Student: The target is purine nucleoside phosphorylase, from Alphaproteobacteria. Everything said here about structures and binding is computed, and none of it has been measured in a laboratory.
Target sequence: MAEPSGEPPRWTSDALGDVPHGFFGSRGGVSSGAVEGLNCGFGANDDPLAVTENRRRVVEAVLPGAPLVGPYQVHSPTAVLVEQAWPDDARPEADAVVTDRPGILLGILTADCTPVLLADREAGVVAAAHAGWRGAHGGVLESTLAAMERLGARPSRIVAAIGPTIAQPSYEVADDFRTEFTASDDRFFLEGRAGHWQFDLPGYVAARLKAGGIGRIDDLGIDTYVQEERCYSYRRATHRREPTYGRQLSVIGLP
Starting nanobody, the first incumbent: QVQLQESGGGLVQPGGSLRLSCAASGDIRIFDNVGWYRQSPGKQRELVATIEHGGGIEHVYSVKGRFTISRENAKNAWYLQMNSLKPEDTGVYYCHADHDWTPGSWGQGTQVTVSS

Predicted structure:
Amino acid sequence: MAEPSGEPPRWTSDALGDVPHGFFGSRGGVSSGAVEGLNCGFGANDDPLAVTENRRRVVEAVLPGAPLVGPYQVHSPTAVLVEQAWPDDARPEADAVVTDRPGILLGILTADCTPVLLADREAGVVAAAHAGWRGAHGGVLESTLAAMERLGARPSRIVAAIGPTIAQPSYEVADDFRTEFTASDDRFFLEGRAGHWQFDLPGYVAARLKAGGIGRIDDLGIDTYVQEERCYSYRRATHRREPTYGRQLSVIGLP
Amino acid sequence: QVQLQESGGGLVQPGGSLRLSCAASGDIRIFDNVGWYRQSPGKQRELVATIEHGGGIEHVYSVKGRFTISRENAKNAWYLQMNSLKPEDTGVYYCHADHDWTPGSWGQGTQVTVSS
């Protein structure tokens, strides 16, 4: 659906209350072709001016005038504190960003990996985390919670929302993938075709968050693979042999 | 910025095989995915095969089972095994590594020519 210069659609979590936030999909932007819509990633071979405009629309919808601050995502367990915006060419390598500063909009990019937005409303602390299987396995969610606690958050007050991500019915993985996990993780794997399994990435992310003692998890239950009209998906693009794919932007901030 | 370099191209008869290699100057586990594209004369660059980021996941998107992609994280390299080559497979083959926030990386290309 081509949107003129209007506000792009987004998903939100009622559990986050009035905290400015949103999980944006593929609709409501100016990109064309294989990345049609609201592509917010430069890695897609998109027109840089289109990506810039798409990001501007997201910022104006959620926290007008705020700088958009995201890390250089490298599938790591690293979370960083944000005290001020950084230049595009000086983004720290990390997969989560945390702040207690008003007027900063935190963002992370995904296309199948799990975006997590977190808040402790009483302490005034927010975070955004990019949780692919490697980052989640390596501890990015634990690092995010620890960084939030350093700013005064308490786990029992933290609410986490899980946005659009590849779901278990759509996430086929091979036996080699499973060898990275232990017997305690067996519940996240269902048998698939011979030599393959269906991995429950959002369930794994939720279990890691729950083990951290947080107060609430709101899993929106949106499968990026099946949501063809509203989400980009790396797995879907690959199955269709498409030349590239777009990236969703998920954001959270303090007024 | 990670630099990518292809090798293994050349001239081959129909039905033959080639193995392409892509060597990266840095850790390939940080990329969302790595893959191979090709460009035939007068045509747009098209995806040949891709494999997901960093771990033990291998996804082979080969043309009717003739091509196989693989990776060696310890060597910062990935490969395209091309079997049962046809004249239609002639073109320049590029390796590519994808990233969310910054433009992805491309190799310089290696020529594959399938002719009798």
The first candidate carries E52D/G54P in CDR2 and T102Y/P103L in CDR3. How does it fare?

Tutor: It is far less likely to bind than the incumbent, by the model, so the starting design stays. There, E52 packs on the target's Y234 and forms a salt bridge with its R235, while G54 makes a backbone H-bond to R134. T102 shares a backbone-backbone H-bond with G43 and packs on Y72, and P103 packs on F42. The model cannot place the candidate reliably, so its new contacts are unknown. One plausible factor is the bulk of tyrosine at 102, where a small side chain sat against the target, but four mutations came together and none can be singled out.

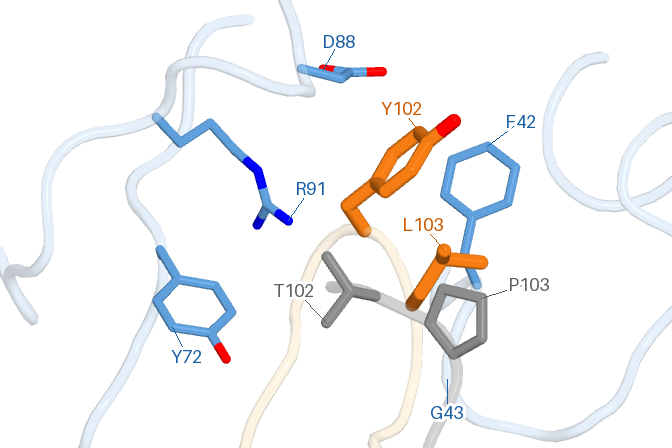
T102Y and P103L with the target's F42, G43, Y72, D88 and R91; old side chains are gray, new ones orange and the target's residues blue. These views use one predicted model apiece and draw its polar contacts as dashes; the text goes by what most predictions agree on, which may be fewer bonds.

Student: Next is F31Y/G54A/D98L/D100L, touching all three CDRs. What happens when two CDR3 aspartates become leucines alongside the other two changes?

Tutor: Binding is predicted to be impaired, and the incumbent is kept. Both aspartates form salt bridges with the target's R247. D98 also H-bonds to Y245 and packs on it. D100 H-bonds to Q73, packs on L109 and R247, and shares a backbone-backbone H-bond with F42. G54 has its backbone H-bond to R134, whereas F31 only grazes H75. Again the modelled pose is too uncertain to read new contacts. Leucine has no charge to offer R247, so losing D98 may be part of the cost, though the group doesn't isolate it.

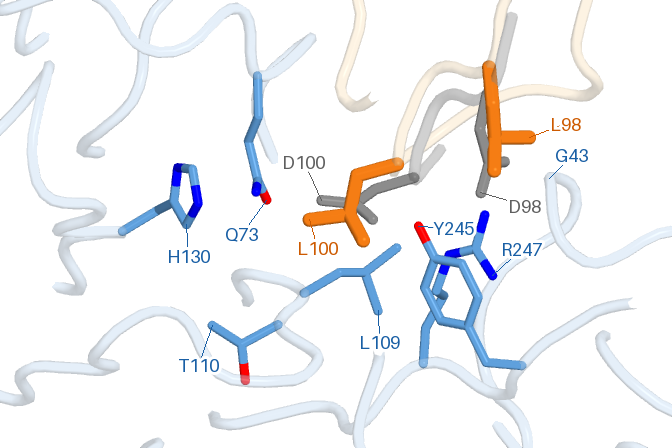
D100L and D98L with the target's G43, Q73, L109, T110, H130, Y245 and R247.

Student: Now a single mutation, W101V in CDR3. What does that tryptophan do, and can valine stand in?

Tutor: The candidate is less likely to bind, by the model, and here the loss belongs to one mutation. W101 packs on a broad set of target residues: R55, G70, Q73, R91, G107, I108 and L109. Its side chain also H-bonds to Q73 and to the backbone of P71. No reliable pose emerges with V101. The likely reason is that valine is much smaller and cannot H-bond through its side chain, so it can replace neither role fully. The incumbent keeps W101.

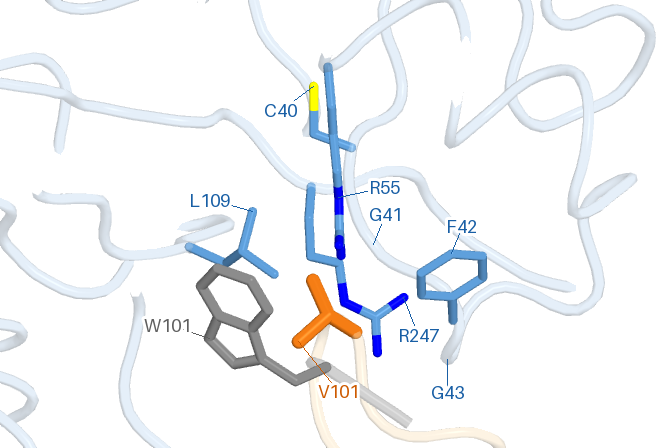
W101V, laid onto the earlier design's pose, with the target's C40, G41, F42, G43, R55, L109 and R247.

Student: The following candidate combines I30A in CDR1, G56S in CDR2 and D100A in CDR3. What does the model say?

Tutor: It is far more likely to bind, by the model, and becomes the incumbent, carrying all three mutations forward. A30 still packs on the target's V74, as I30 did. S56 H-bonds to R235 and to the backbone of E172, where G56 barely met D176 and F177. A100 gives up the side-chain H-bond to Q73 and the salt bridge with R247, yet still packs on L109 and R247 and has backbone-backbone H-bonds with F42 and G43. E52 also gains a backbone H-bond to Y234. Serine's polar side chain, absent in glycine, may contribute, but the gain can't be divided among the three.

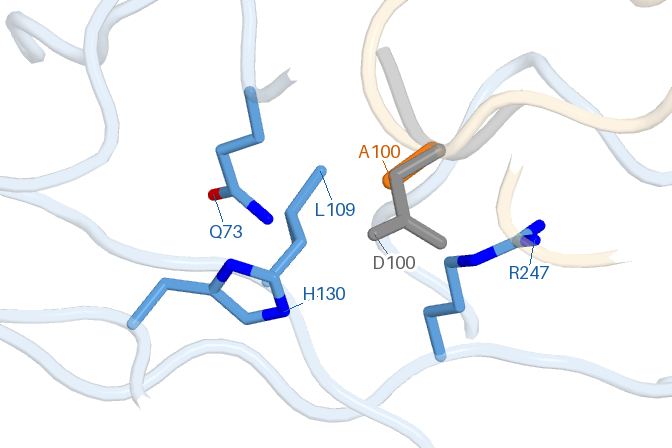
D100A with the target's Q73, L109, H130 and R247.

Student: On that new incumbent, H59Y changes one CDR2 residue. Does a larger aromatic help there?

Tutor: Not in this setting: it is predicted to impair binding, so H59 remains. In the incumbent H59 has no steady contact with the target, and Y59 only brushes R241. Elsewhere, E52 loses its backbone H-bond to Y234. That is a small change to set against the worse result, and the contacts don't fully explain it.

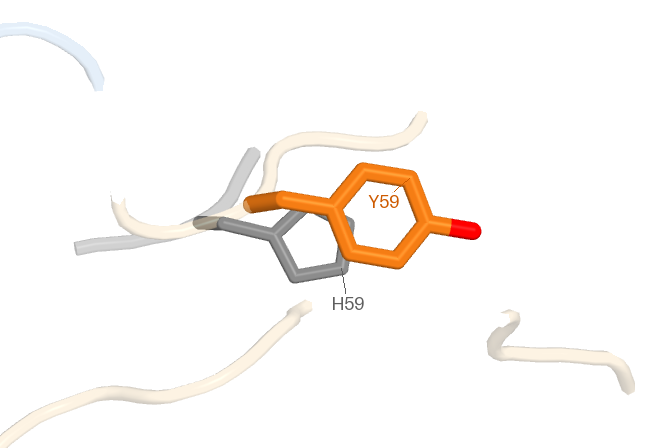
H59Y, with no target residue close enough to be drawn.

Student: The next candidate has A30G/N33W in CDR1, E52K in CDR2 and P103H in CDR3. How does this set compare?

Tutor: It is far less likely to bind, by the model, and none of the four is kept. A30 packs on the target's V74 and P103 on F42. N33 packs on Y234 and H-bonds to Y245. E52 packs on Y234, has a backbone H-bond to it, and forms a salt bridge with R235. The candidate has no dependable pose. E52K would put a positive charge near the positive R235 in place of an attractive partner, a likely penalty, though the other three mutations may matter as well.

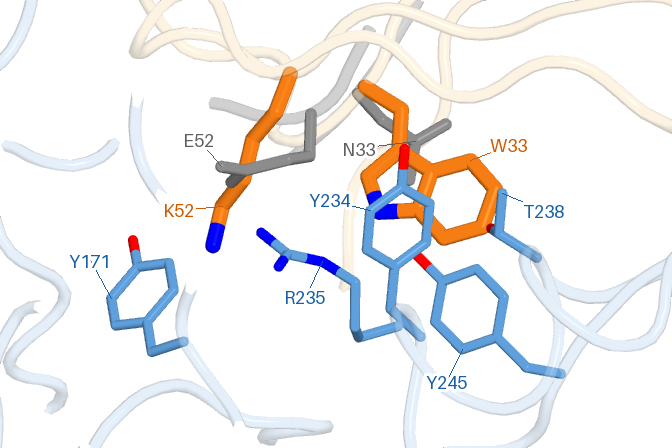
E52K and N33W, laid onto the earlier design's pose, with the target's Y171, Y234, R235, T238 and Y245.

Student: What about A30Y/F31S in CDR1, with E58Y in CDR2 and D98L in CDR3?

Tutor: This candidate is also predicted to impair binding by a wide margin, leaving the incumbent unchanged. A30 packs on the target's V74, while F31 makes only slight contact with H75. E58 packs on T238 and H239. D98 H-bonds to Y245 and forms a salt bridge with R247. The replacements can't be placed with confidence. As before, leucine at 98 cannot supply the negative charge that faces R247, which may account for some of the loss; the share due to each mutation is unknown.

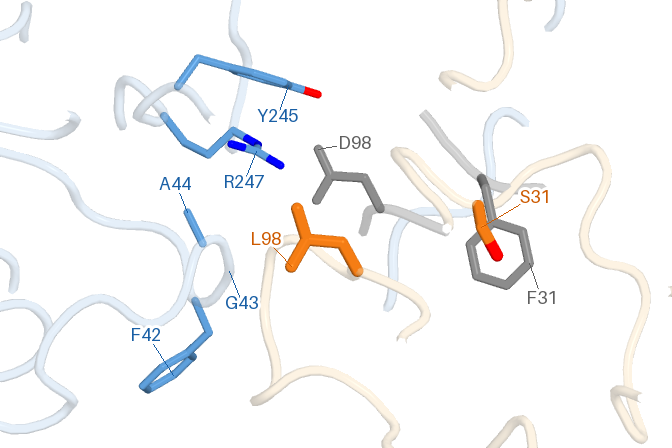
D98L and F31S with the target's F42, G43, A44, Y245 and R247.

Student: P103F comes alone. Proline at 103 sits against the target's F42, so does an aromatic ring do more?

Tutor: The model sees practically no difference in binding, and the incumbent keeps P103. F103 still packs on F42 and adds packing on N45 and P48. The larger side chain reaches more of the target, but that extra contact seems to bring no net predicted benefit.

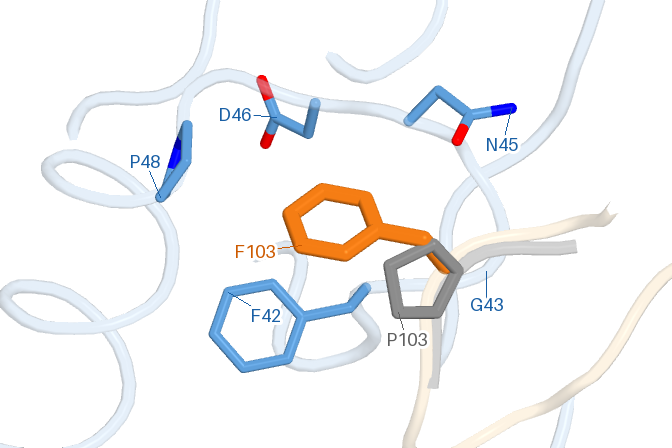
P103F with the target's F42, G43, N45, D46 and P48.

Student: And R29N, a single CDR1 mutation that swaps a positive side chain for a neutral one?

Tutor: It is predicted to improve binding, and N29 joins the incumbent. R29 packs on the target's R134, but the two carry like charges. N29 touches V74, H75 and R134 only lightly. Since contact is lost rather than gained, relief from charge repulsion is the likeliest explanation. No other mutation shares the credit.

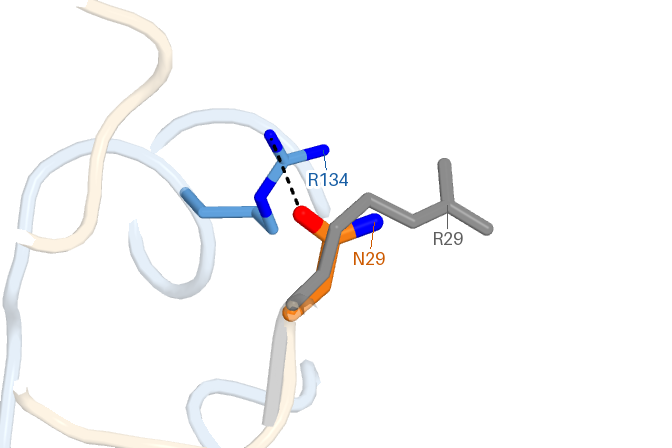
R29N with the target's R134.

Student: With N29 in place, the next candidate is I51P/S56E in CDR2 plus P103L in CDR3. What changes?

Tutor: It is far less likely to bind, by the model, so all three are dropped. P51 gains a backbone H-bond to the target's Y234, which I51 barely met. L103 packs on F42 just as P103 does. E56 lies lightly against D176, where S56 had slight contact with A174 and D176. Further off, N33 gains an H-bond to Y234 and W101 adds packing on L68 and L249. Against that, E52 loses its packing on Y234, H53 its packing on R134, and A100 its backbone-backbone H-bond with G43. An acid at 56 near the acidic D176 may be unfavorable, but the trio leaves that unproven.

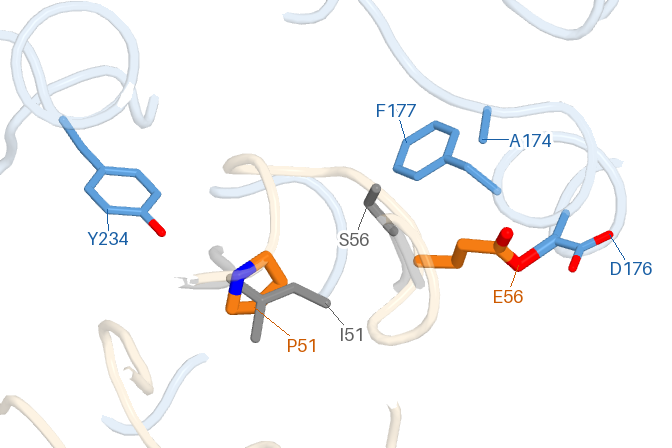
S56E and I51P with the target's A174, D176, F177 and Y234.

Student: Here is a wider CDR2 change, E52A/G54D/H59Y, with G104T in CDR3. It removes one acid and adds another. Where does that leave binding?

Tutor: Binding is predicted to improve, and all four mutations enter the incumbent. A52 still packs on the target's Y234 but gives up E52's salt bridge with R235. D54 now forms a salt bridge with R235, H-bonds to Y171, and packs on Y171 and F177; G54 barely touched W133. Y59 makes a backbone H-bond to R241, and T104's side chain H-bonds to the backbone of G43.

Around them, H53 gains a backbone H-bond to W133, S56 an H-bond to R235, and E58 packing on T238. H53 loses its packing on R134, while H99 and A100 each lose a backbone-backbone H-bond with G43. A reasonable reading is that D54 takes over the job of pairing with R235, though the improvement belongs to the group.

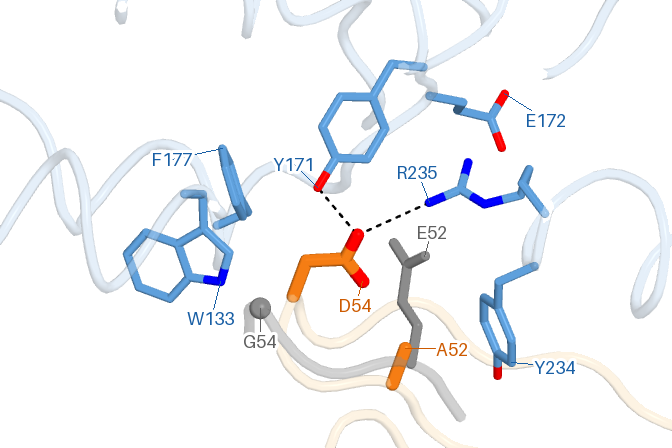
G54D and E52A with the target's W133, Y171, E172, F177, Y234 and R235.

Student: Starting from there, consider N33F in CDR1, Y59P in CDR2 and T104N in CDR3. Do these fit?

Tutor: The model makes this candidate far less likely to bind, and the incumbent holds. F33 packs on the target's Y234 and Y245, but N33's H-bond to Y245 is gone. P59 has no steady contact, so Y59's backbone H-bond to R241 is lost. N104 keeps the side-chain H-bond to the backbone of G43. Other losses are S56's H-bond to R235 and E58's salt bridge with R241; the binder's R71 also moves out of its like-charge approach to R134. Phenylalanine has no polar group to replace asparagine's H-bond, a likely but not isolated part of the cost.

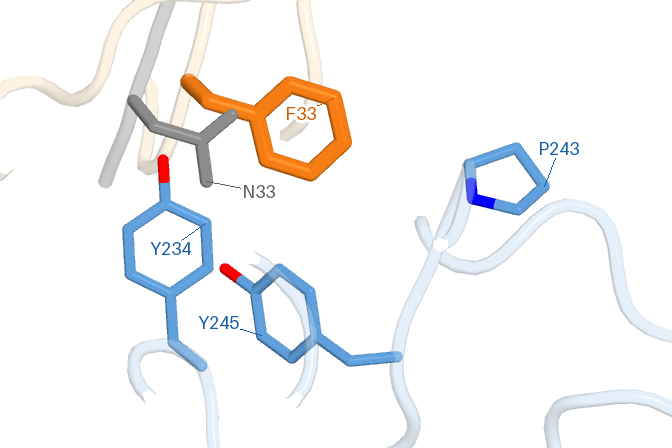
N33F with the target's Y234, P243 and Y245.

Student: Now three aspartates at once: A52D/S56D in CDR2 and A100D in CDR3. The last of these restores the starting residue. Does it help?

Tutor: No, this combination is predicted to impair binding severely, and the incumbent is unchanged. A52 packs on the target's Y234, S56 H-bonds to R235, and A100 packs on L109 and R247 while sharing a backbone-backbone H-bond with F42. The candidate's pose is unreliable. D100 formed a salt bridge with R247 in the starting design, so adding charge is not an obvious fault there, and the known contacts don't explain the result.

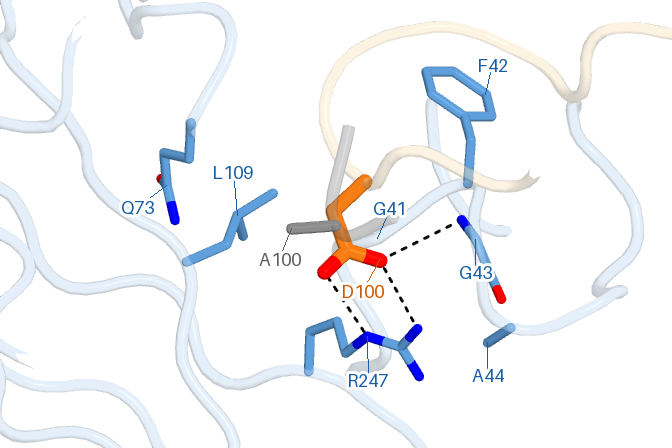
A100D with the target's G41, F42, G43, A44, Q73, L109 and R247.

Student: Next come N29Y/D32L in CDR1 and P103Q in CDR3. What are the old residues doing?

Tutor: They appear to matter, since the candidate is far less likely to bind, by the model. In the incumbent N29 H-bonds to the target's R134 and packs on it. D32 H-bonds to H75 and forms a salt bridge with R247, and P103 packs on F42. No trustworthy pose shows what replaces these contacts. Leucine can neither H-bond through its side chain nor pair with a positive charge, so D32L may well be costly, but three mutations are mixed here. All are set aside.

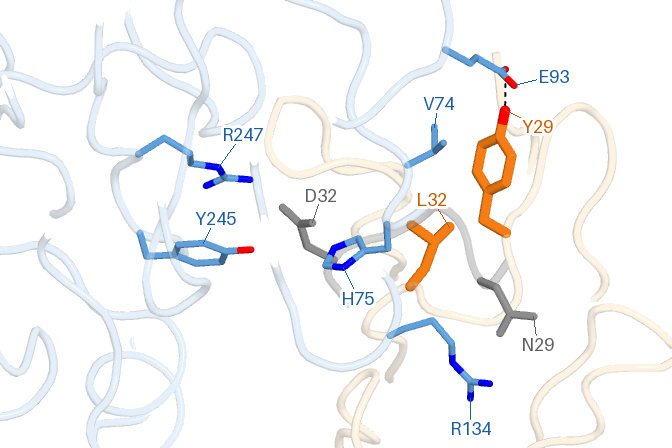
N29Y and D32L with the target's V74, H75, E93, R134, Y245 and R247.

Student: And D32G/N33S in CDR1 with D98Y in CDR3?

Tutor: Binding is again predicted to be much impaired, and the incumbent stands. D32 has the H-bond to the target's H75 and the salt bridge with R247; N33 packs on Y234 and H-bonds to Y245. D98 now only skims G43, Y245 and R247. The new residues have no confident placement. Glycine lacks a side chain to take over D32's contacts, which may contribute, though the group hides each mutation's share.

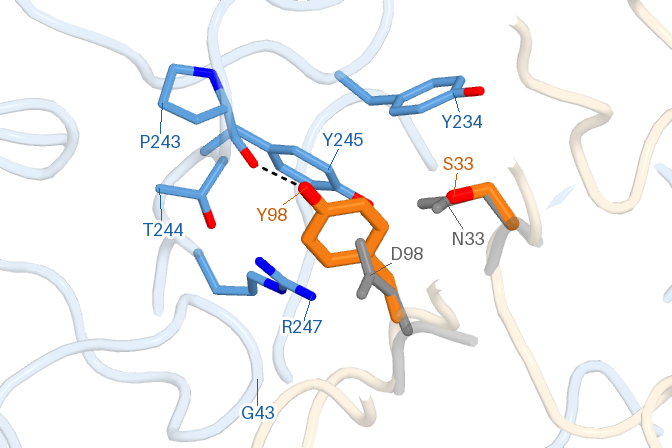
D98Y and N33S with the target's G43, Y234, P243, T244, Y245 and R247.

Student: Which design is best overall, then?

Tutor: The incumbent that came from E52A/G54D/H59Y/G104T. Relative to the starting design it carries R29N/I30A/E52A/G54D/G56S/H59Y/D100A/G104T, and it is far more likely to bind, by the model.
Final sequence: QVQLQESGGGLVQPGGSLRLSCAASGDINAFDNVGWYRQSPGKQRELVATIAHDGSIEYVYSVKGRFTISRENAKNAWYLQMNSLKPEDTGVYYCHADHAWTPTSWGQGTQVTVSS

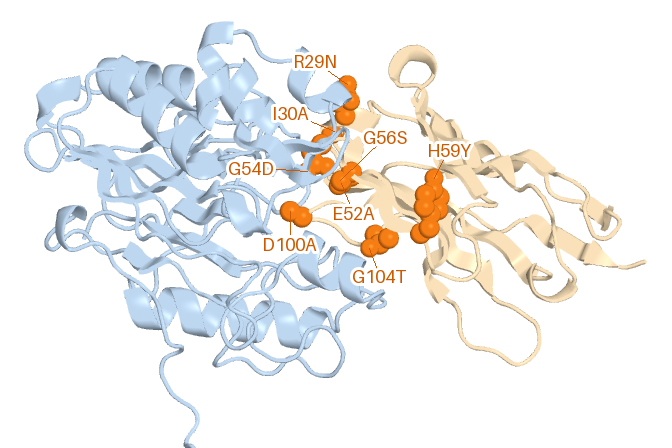
The whole final complex, with the target in pale blue, the binder in pale orange, and the side chains that differ from the start as orange spheres.

Student: So what does this target want from a binder?

Tutor: The predictions favor a large aromatic with H-bonding ability at 101, where W101 fills a broad contact area; that lesson comes from a single mutation. So does the one at 29: avoid a positive charge facing the target's R134. Asparagine works there, while tyrosine appeared only in a losing group.

The rest is more tentative. Keep an acid at 32, near H75 and R247, and asparagine at 33, between Y234 and Y245; every group that replaced either fared far worse. Keep an acid at 98 too, since leucine and tyrosine both appeared only in losing groups, even though D98's final contacts are slight. In CDR2, the favored pattern is a small residue at 52, an acid at 54 to meet R235, and serine at 56, where acids came only with losses. Avoid lysine at 52, beside R235.

At 100, alanine came with a large gain, while leucine and aspartate came in losing groups. Position 103 tolerates proline or phenylalanine about equally, so more contact there is not a goal in itself. Position 59 depends on its surroundings: tyrosine alone was predicted to hurt, yet it belongs to the best design. At 104, a side chain that H-bonds to the backbone of G43 fits, but its separate value is untested.